User: The target is RNA 2',3'-cyclic phosphodiesterase from Chromatiaceae.

Target sequence: MAERWFFALWPQPALRRALLGRMPGWLPPGARSAHGEDLHLTLVFLGALTPPQLDAVGAAAQRVAAPPFELVLDRLGYFARAGAAWCAPQRVPESLLALQLALVEAQRVCGLTQELRPYRPHLTLARRSRAPSASFGAPLRWPVREFVLARSVPGCVPRYRVERRWPLRPGYDVSMPPMR

Starting minibinder: MTEKERRREERFIELLEEAGFRLIRFYKILREILKITSDLSEKEFEEFAAVALARYAELLFEEIIEKLEREA

Modelled complex:
Amino acid sequence: MAERWFFALWPQPALRRALLGRMPGWLPPGARSAHGEDLHLTLVFLGALTPPQLDAVGAAAQRVAAPPFELVLDRLGYFARAGAAWCAPQRVPESLLALQLALVEAQRVCGLTQELRPYRPHLTLARRSRAPSASFGAPLRWPVREFVLARSVPGCVPRYRVERRWPLRPGYDVSMPPMR
Amino acid sequence: MTEKERRREERFIELLEEAGFRLIRFYKILREILKITSDLSEKEFEEFAAVALARYAELLFEEIIEKLEREA
């Protein structure tokens, strides 16, 4: 089976622990909880890559200069078709969407053509689940300072492996544009 | 119109105004990032940005409706 690659945000250990602590109270009975080391928020799915494509994607990612930001997880949700329970931000940061789109553009420049489509940032908590009925509770703050390239390894638990990391770099005056 | 309906409309307008500022901020951030990350022409950037803005606006309207429903 071919390994699948993707760009993602990976929670720090403290956030991972907080999510794991909350998940039993959030998830309905019988849900298959994600392994703690597999918790992540996908930015761009890349699919199967040849070694030259992987090198090109890594080089393009190296050029991405996007500012760090805070992501606030404060909503539970559910994708019925997938049977997936997840958490997400109620307010999606502008910087997250801009980072995601810069990585989509990097993918396109590498010849990995994909049509622009809606992006709904979420962190999957469980598979084979029903809709959560619990409230999220106190918000979980995620200081986002890097993005990663990861791969899925079919048949393994944990399923995902982080292979590369890039720091987010402060931009000039990203908090406020200059007046003209 | 009832007082409750008037307050809901006022809240909706406030959220639309906030969304407008968020769209402008998003556009400016996107331009700064892609200026460094890619070699798009101005025309190519405008085409990309138009699609990106449309997708972000869809997300913003979903957020607005959800927030109004929660506050009701």

Every structure and binding outcome here is computed rather than measured.

The first round puts glutamine in place of the binder's Arg55. Is that a stronger binder or a weaker one?

Expert: A stronger one, by prediction, and it becomes the baseline. Arg55, on the binder's second helix, rests against the target's Pro118, whereas glutamine only grazes target residues Leu101, Leu116 and Arg117. Elsewhere, the binder's Glu63 gains contact with the target's Gln90 and Arg91. A neutral side chain may better suit a patch that mixes leucines with a positive charge.

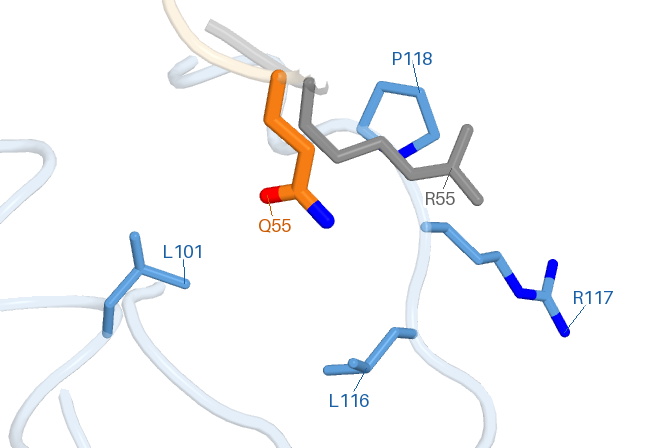
Glutamine in place of Arg55, with the old side chain gray, the new one orange, and target residues Leu101, Leu116, Arg117 and Pro118 blue. In every panel, a dashed line is a polar contact in that particular model; only those that persist from model to model count as bonds in the text.

User: Is isoleucine in place of Glu32 better, worse or a tie?

Expert: Worse in the predictions, so the baseline stays. Both side chains lie against the target's Tyr172 from the binder's first helix. However, the binder's Arg22 and Tyr56 lose their hydrogen bonds to the backbone of target Val92, so the cost may arise away from the substitution.

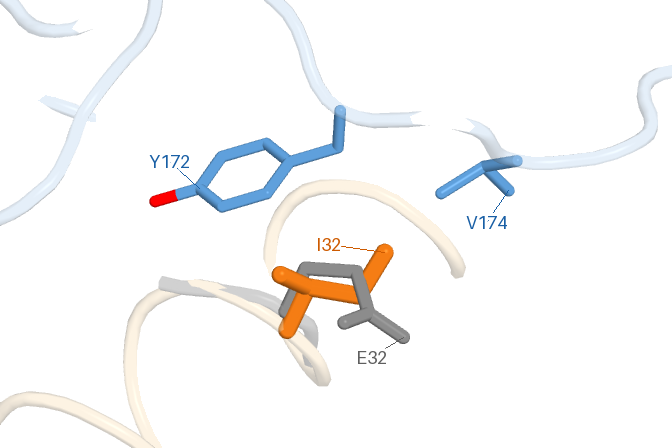
Isoleucine in place of Glu32, with the target's Tyr172 and Val174.

User: Imagine the baseline with methionine in place of Leu40. How does its affinity compare?

Expert: Predicted affinity is lower, and leucine stays. Either residue, in the loop between the binder's helices, touches the target's Glu105. The binder's Ser38 gains a hydrogen bond to that glutamate, while its Tyr56 and Leu59 lose contacts with target Val92. These mixed changes offer no clear explanation.

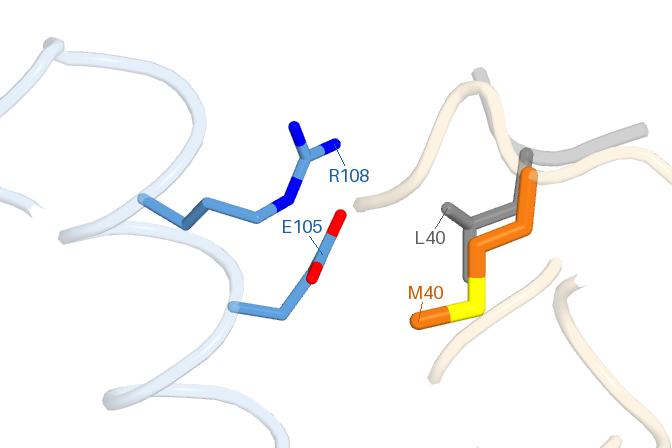
Methionine in place of Leu40, with the target's Glu105 and Arg108.

User: Would threonine in place of Ile29, together with leucine in place of Thr37, bind less well?

Expert: Yes, it is expected to, and neither is kept. Both sit on the first helix. Position 29 still touches the target's Ala98 but loses Pro67. Leucine at 37 keeps the target's Val64 and reaches Ala102 and Glu105, but gives up packing and a backbone hydrogen bond with Arg63. The salt bridge from binder Arg22 to target Glu94 also disappears. Either substitution could be responsible.

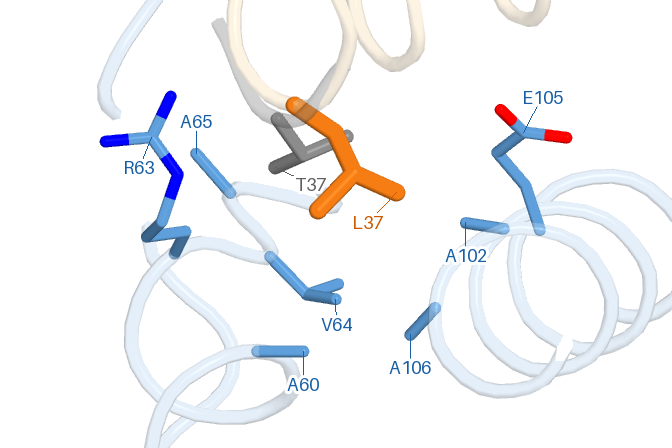
Leucine in place of Thr37, with target residues including Arg63, Val64, Ala102 and Glu105.

User: This round has histidine in place of Phe26 and aspartate in place of Glu66. Stronger or weaker?

Expert: Far weaker, as modelled, so both are dropped. Phe26, on the first helix, nestles among the target's Glu94, Leu97, Ala98 and Leu101, while Glu66, on the second, only brushes target Arg75. The variant has no reliable bound arrangement. Losing phenylalanine's hydrophobic packing seems the likelier cause, though this round cannot separate the two.

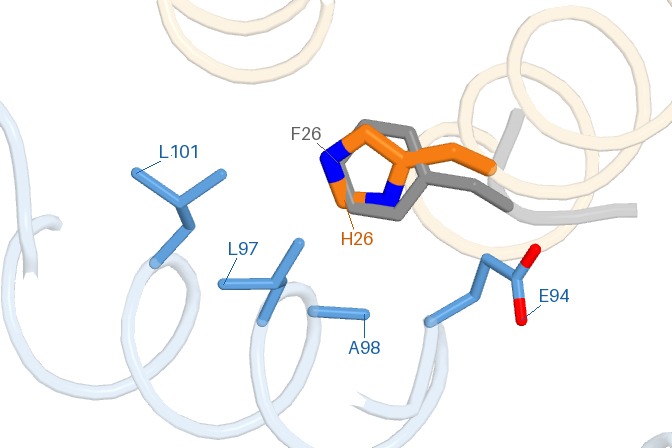
Histidine in place of Phe26, with the target's Glu94, Leu97, Ala98 and Leu101.

User: How would you tag asparagine in place of Phe26 alone: better, worse or tie?

Expert: Worse, by a large predicted margin, and phenylalanine stays. The binder can no longer be placed on the target with confidence. A small polar amide probably cannot cover the target's Leu97, Ala98 and Leu101 as the ring does, and here the loss traces to position 26 alone.

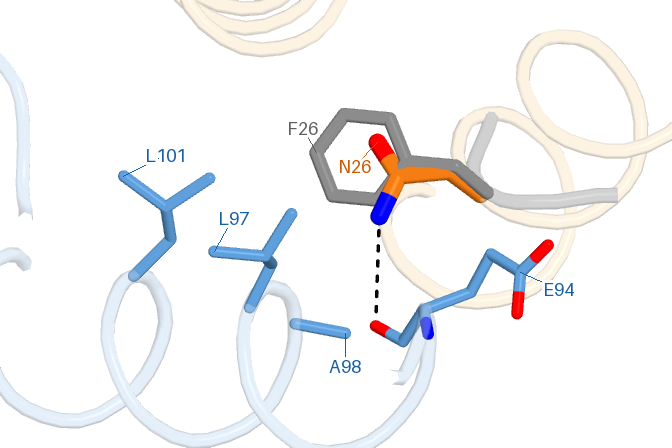
Asparagine in place of Phe26, with the target's Glu94, Leu97, Ala98 and Leu101.

User: What happens to affinity with glutamate in place of Gln55?

Expert: Computed affinity falls sharply, so glutamine remains. It lightly touches the target's Leu101, Leu116 and Arg117, whereas glutamate yields no dependable complex. The two are nearly the same shape, which suggests that charge is the problem. Drawing a carboxylate out of water beside leucines may cost more than the nearby arginine repays.

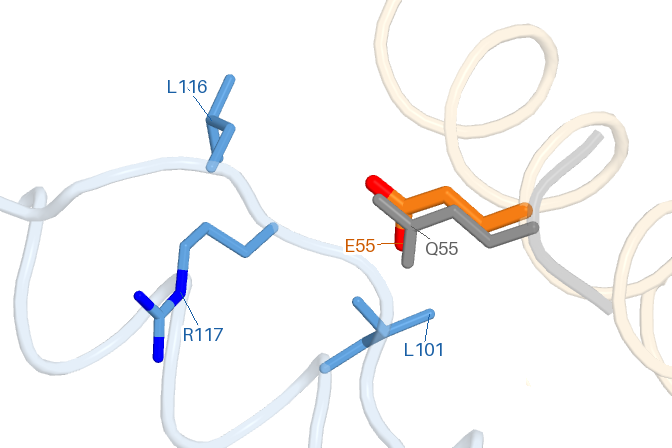
Glutamate in place of Gln55, with the target's Leu101, Leu116 and Arg117.

User: Would arginine in place of Tyr56 bind less well than the baseline?

Expert: Yes, the prediction is weaker binding, so it is set aside. From the second helix, tyrosine hydrogen-bonds to the target's backbone at Val92 and Glu94 and leans on Glu94 and Leu97. Arginine retains only the Leu97 contact. The rigid ring probably provides packing while holding its hydroxyl in position, which a flexible charged chain does not reproduce.

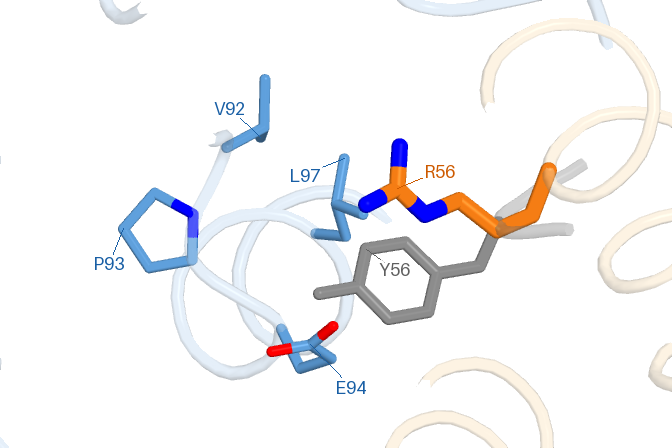
Arginine in place of Tyr56, with the target's Val92, Pro93, Glu94 and Leu97.

User: Does asparagine in place of Ser38 make a stronger binder or a weaker one?

Expert: A weaker one in the predictions, leaving the baseline unchanged. This loop serine sits against the target's Glu105. Asparagine loses that contact and merely skims target Arg63, so the smaller hydroxyl side chain may fit better beside the glutamate.

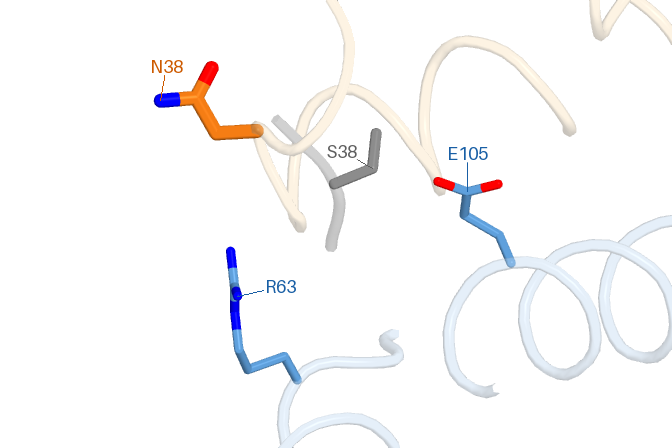
Asparagine in place of Ser38, with the target's Arg63 and Glu105.

User: Better, worse or tie for leucine in place of Tyr56?

Expert: Worse, as computed, so tyrosine stays. Like arginine, leucine touches the target's Leu97 but loses the packing on Glu94 and the hydrogen bonds to the target's backbone. Hydrophobic contact alone apparently does not replace what tyrosine offers.

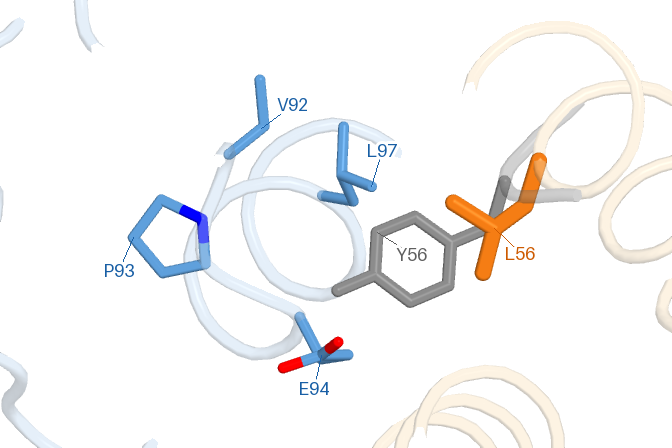
Leucine in place of Tyr56, with the target's Val92, Pro93, Glu94 and Leu97.

User: Imagine tryptophan in place of Leu30 plus lysine in place of Gln55. How does affinity compare?

Expert: It is predicted to be much lower, and neither carries forward. Leu30, on the first helix, just reaches the target's Ala98 and Leu101, and Gln55 borders that same Leu101. With both changed, no trustworthy binding position emerges. Tryptophan may crowd the interface, or lysine may bring back an unfavorable charge, but their effects are not isolated.

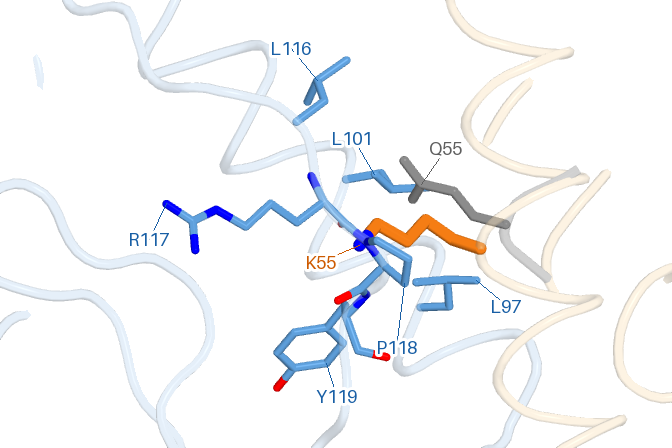
Lysine in place of Gln55, with the variant laid onto the earlier design's pose, near target residues including Leu101, Leu116, Arg117 and Pro118.

User: Would valine in place of Thr37 bind less well?

Expert: No, it is predicted to bind far better, and it becomes the baseline, with Gln55 retained. Valine swaps threonine's hydroxyl for a methyl group, keeps contact with the target's Arg63 and Val64, and adds Ala106. The backbone hydrogen bond to target Arg63 passes from binder position 37 to Ile36. A compact nonpolar group seems to suit this spot. The earlier leucine may be too long, though its partner substitution clouds that comparison.

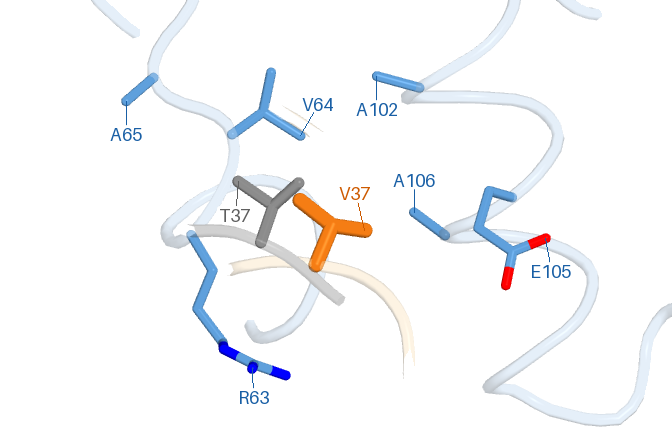
Valine in place of Thr37, with target residues including Arg63, Val64 and Ala106.

User: Is the binder stronger or weaker with alanine in place of Ile33?

Expert: Neither; modelled binding is about the same, so the baseline keeps isoleucine. On the first helix, Ile33 presses against the target's Ala66, Ala98 and Ala102. Alanine makes only glancing contacts in that area, while the binder's Leu30 gains packing on target Ala98, perhaps offsetting the loss.

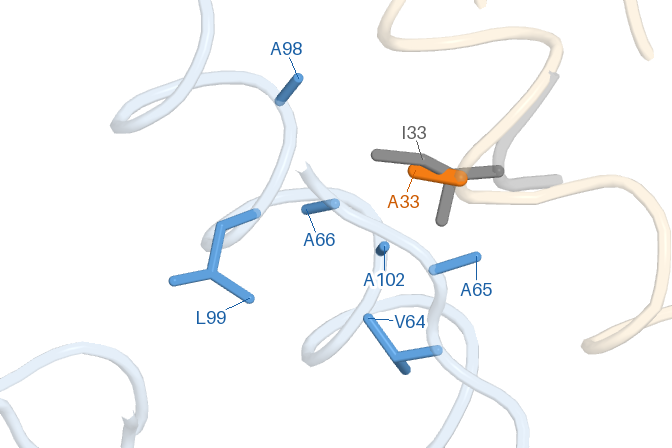
Alanine in place of Ile33, with target residues including Ala66, Ala98 and Ala102.

User: Which tag fits histidine in place of Leu40: better, worse or tie?

Expert: Much worse, by prediction, and it is dropped. Histidine keeps leucine's contact with the target's Glu105 and even adds a hydrogen bond to it. But binder residues Ile29, Leu34 and Ile36 lose interactions with the target's Pro67, Ala102 and Arg63, respectively. The new bond may come at the expense of how the first helix sits.

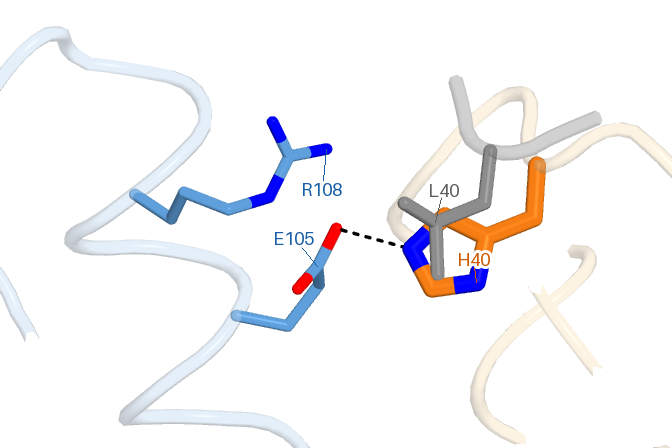
Histidine in place of Leu40, with the target's Glu105 and Arg108.

User: Suppose alanine in place of Ile33 comes with glycine in place of Ile36. How does affinity compare?

Expert: Expected affinity is higher, and both join the baseline. Ala33 again touches the target only lightly, and binder Leu30 again settles on target Ala98. Gly36, near the end of the first helix, gives up isoleucine's packing on target Arg63 but keeps the backbone hydrogen bond. Since alanine alone ties, the gain points to glycine, at least alongside Ala33. Less bulk or more backbone freedom may help the helix end fit.

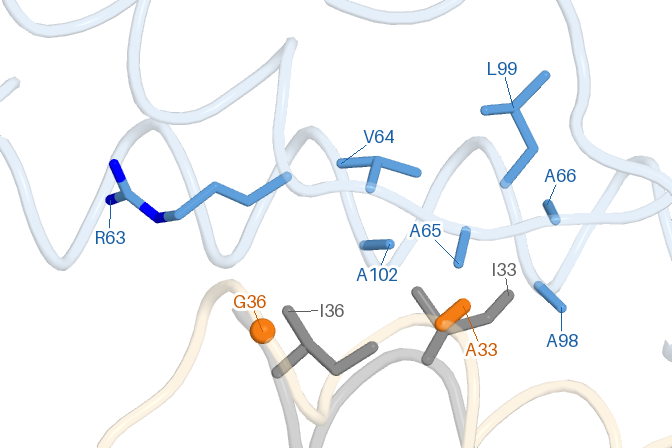
Alanine in place of Ile33 and glycine in place of Ile36, with target residues including Arg63, Ala65, Ala66 and Ala98.

User: Would proline in place of Ser38 bind less well than this baseline?

Expert: Yes, less well in the predictions, so serine stays. In this baseline, serine both touches and hydrogen-bonds to the target's Glu105. Proline cannot donate that bond and lies against target Arg63 instead. The neighboring binder Val37 also loses its packing on the target's Arg63, Val64 and Glu105, suggesting that the rigid ring reshapes the loop.

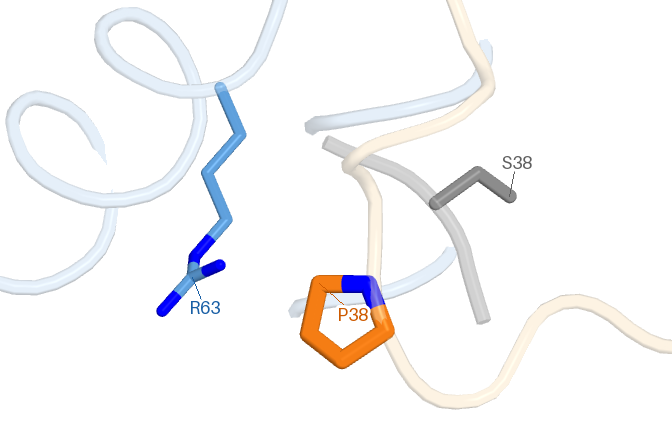
Proline in place of Ser38, with the old binder laid onto the new pose, beside the target's Arg63.

User: Which design is best overall?

Expert: The one carrying Ala33, Gly36, Val37 and Gln55. It is predicted to bind far better than the start, and its interface is modelled with confidence.

Final sequence: MTEKERRREERFIELLEEAGFRLIRFYKILREALKGVSDLSEKEFEEFAAVALAQYAELLFEEIIEKLEREA

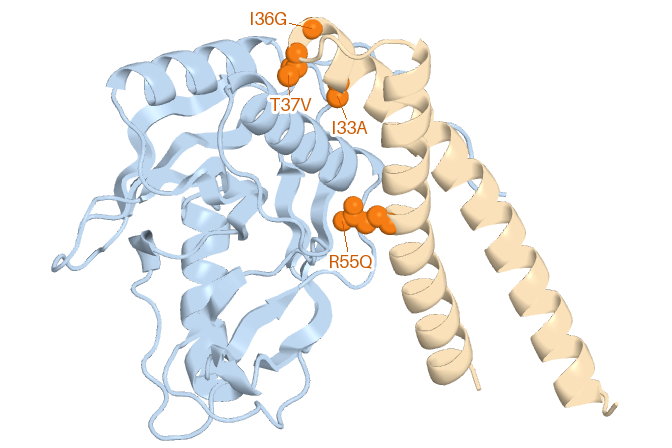
The whole final complex, with the target pale blue, the binder pale orange, and side chains that differ from the start as orange spheres.

User: What does this target want from a binder?

Expert: The predictions favor an aromatic core, with binder Phe26 covering the target's Leu97, Ala98 and Leu101, and binder Tyr56 combining ring packing with hydrogen bonds to the target's backbone. Where the first helix meets the loop, they favor small residues. These are nonpolar Val37 against the target's Val64 and Ala106, Ser38 bonding to target Glu105, and Gly36 paired with Ala33. At binder position 55, neutral glutamine fares best of those tried.

Around that core, the modelled complex has salt bridges from binder Arg22 and Arg25 to target Glu94, and from binder Glu58 and Glu62 to target Arg120, though no round tests them directly.

The predictions argue against a small polar residue at binder position 26, a charge at 55 (especially glutamate), arginine or leucine at 56, and asparagine or proline at 38. They also favor keeping the binder's Glu32 and Leu40, with histidine at 40 particularly costly despite its added hydrogen bond.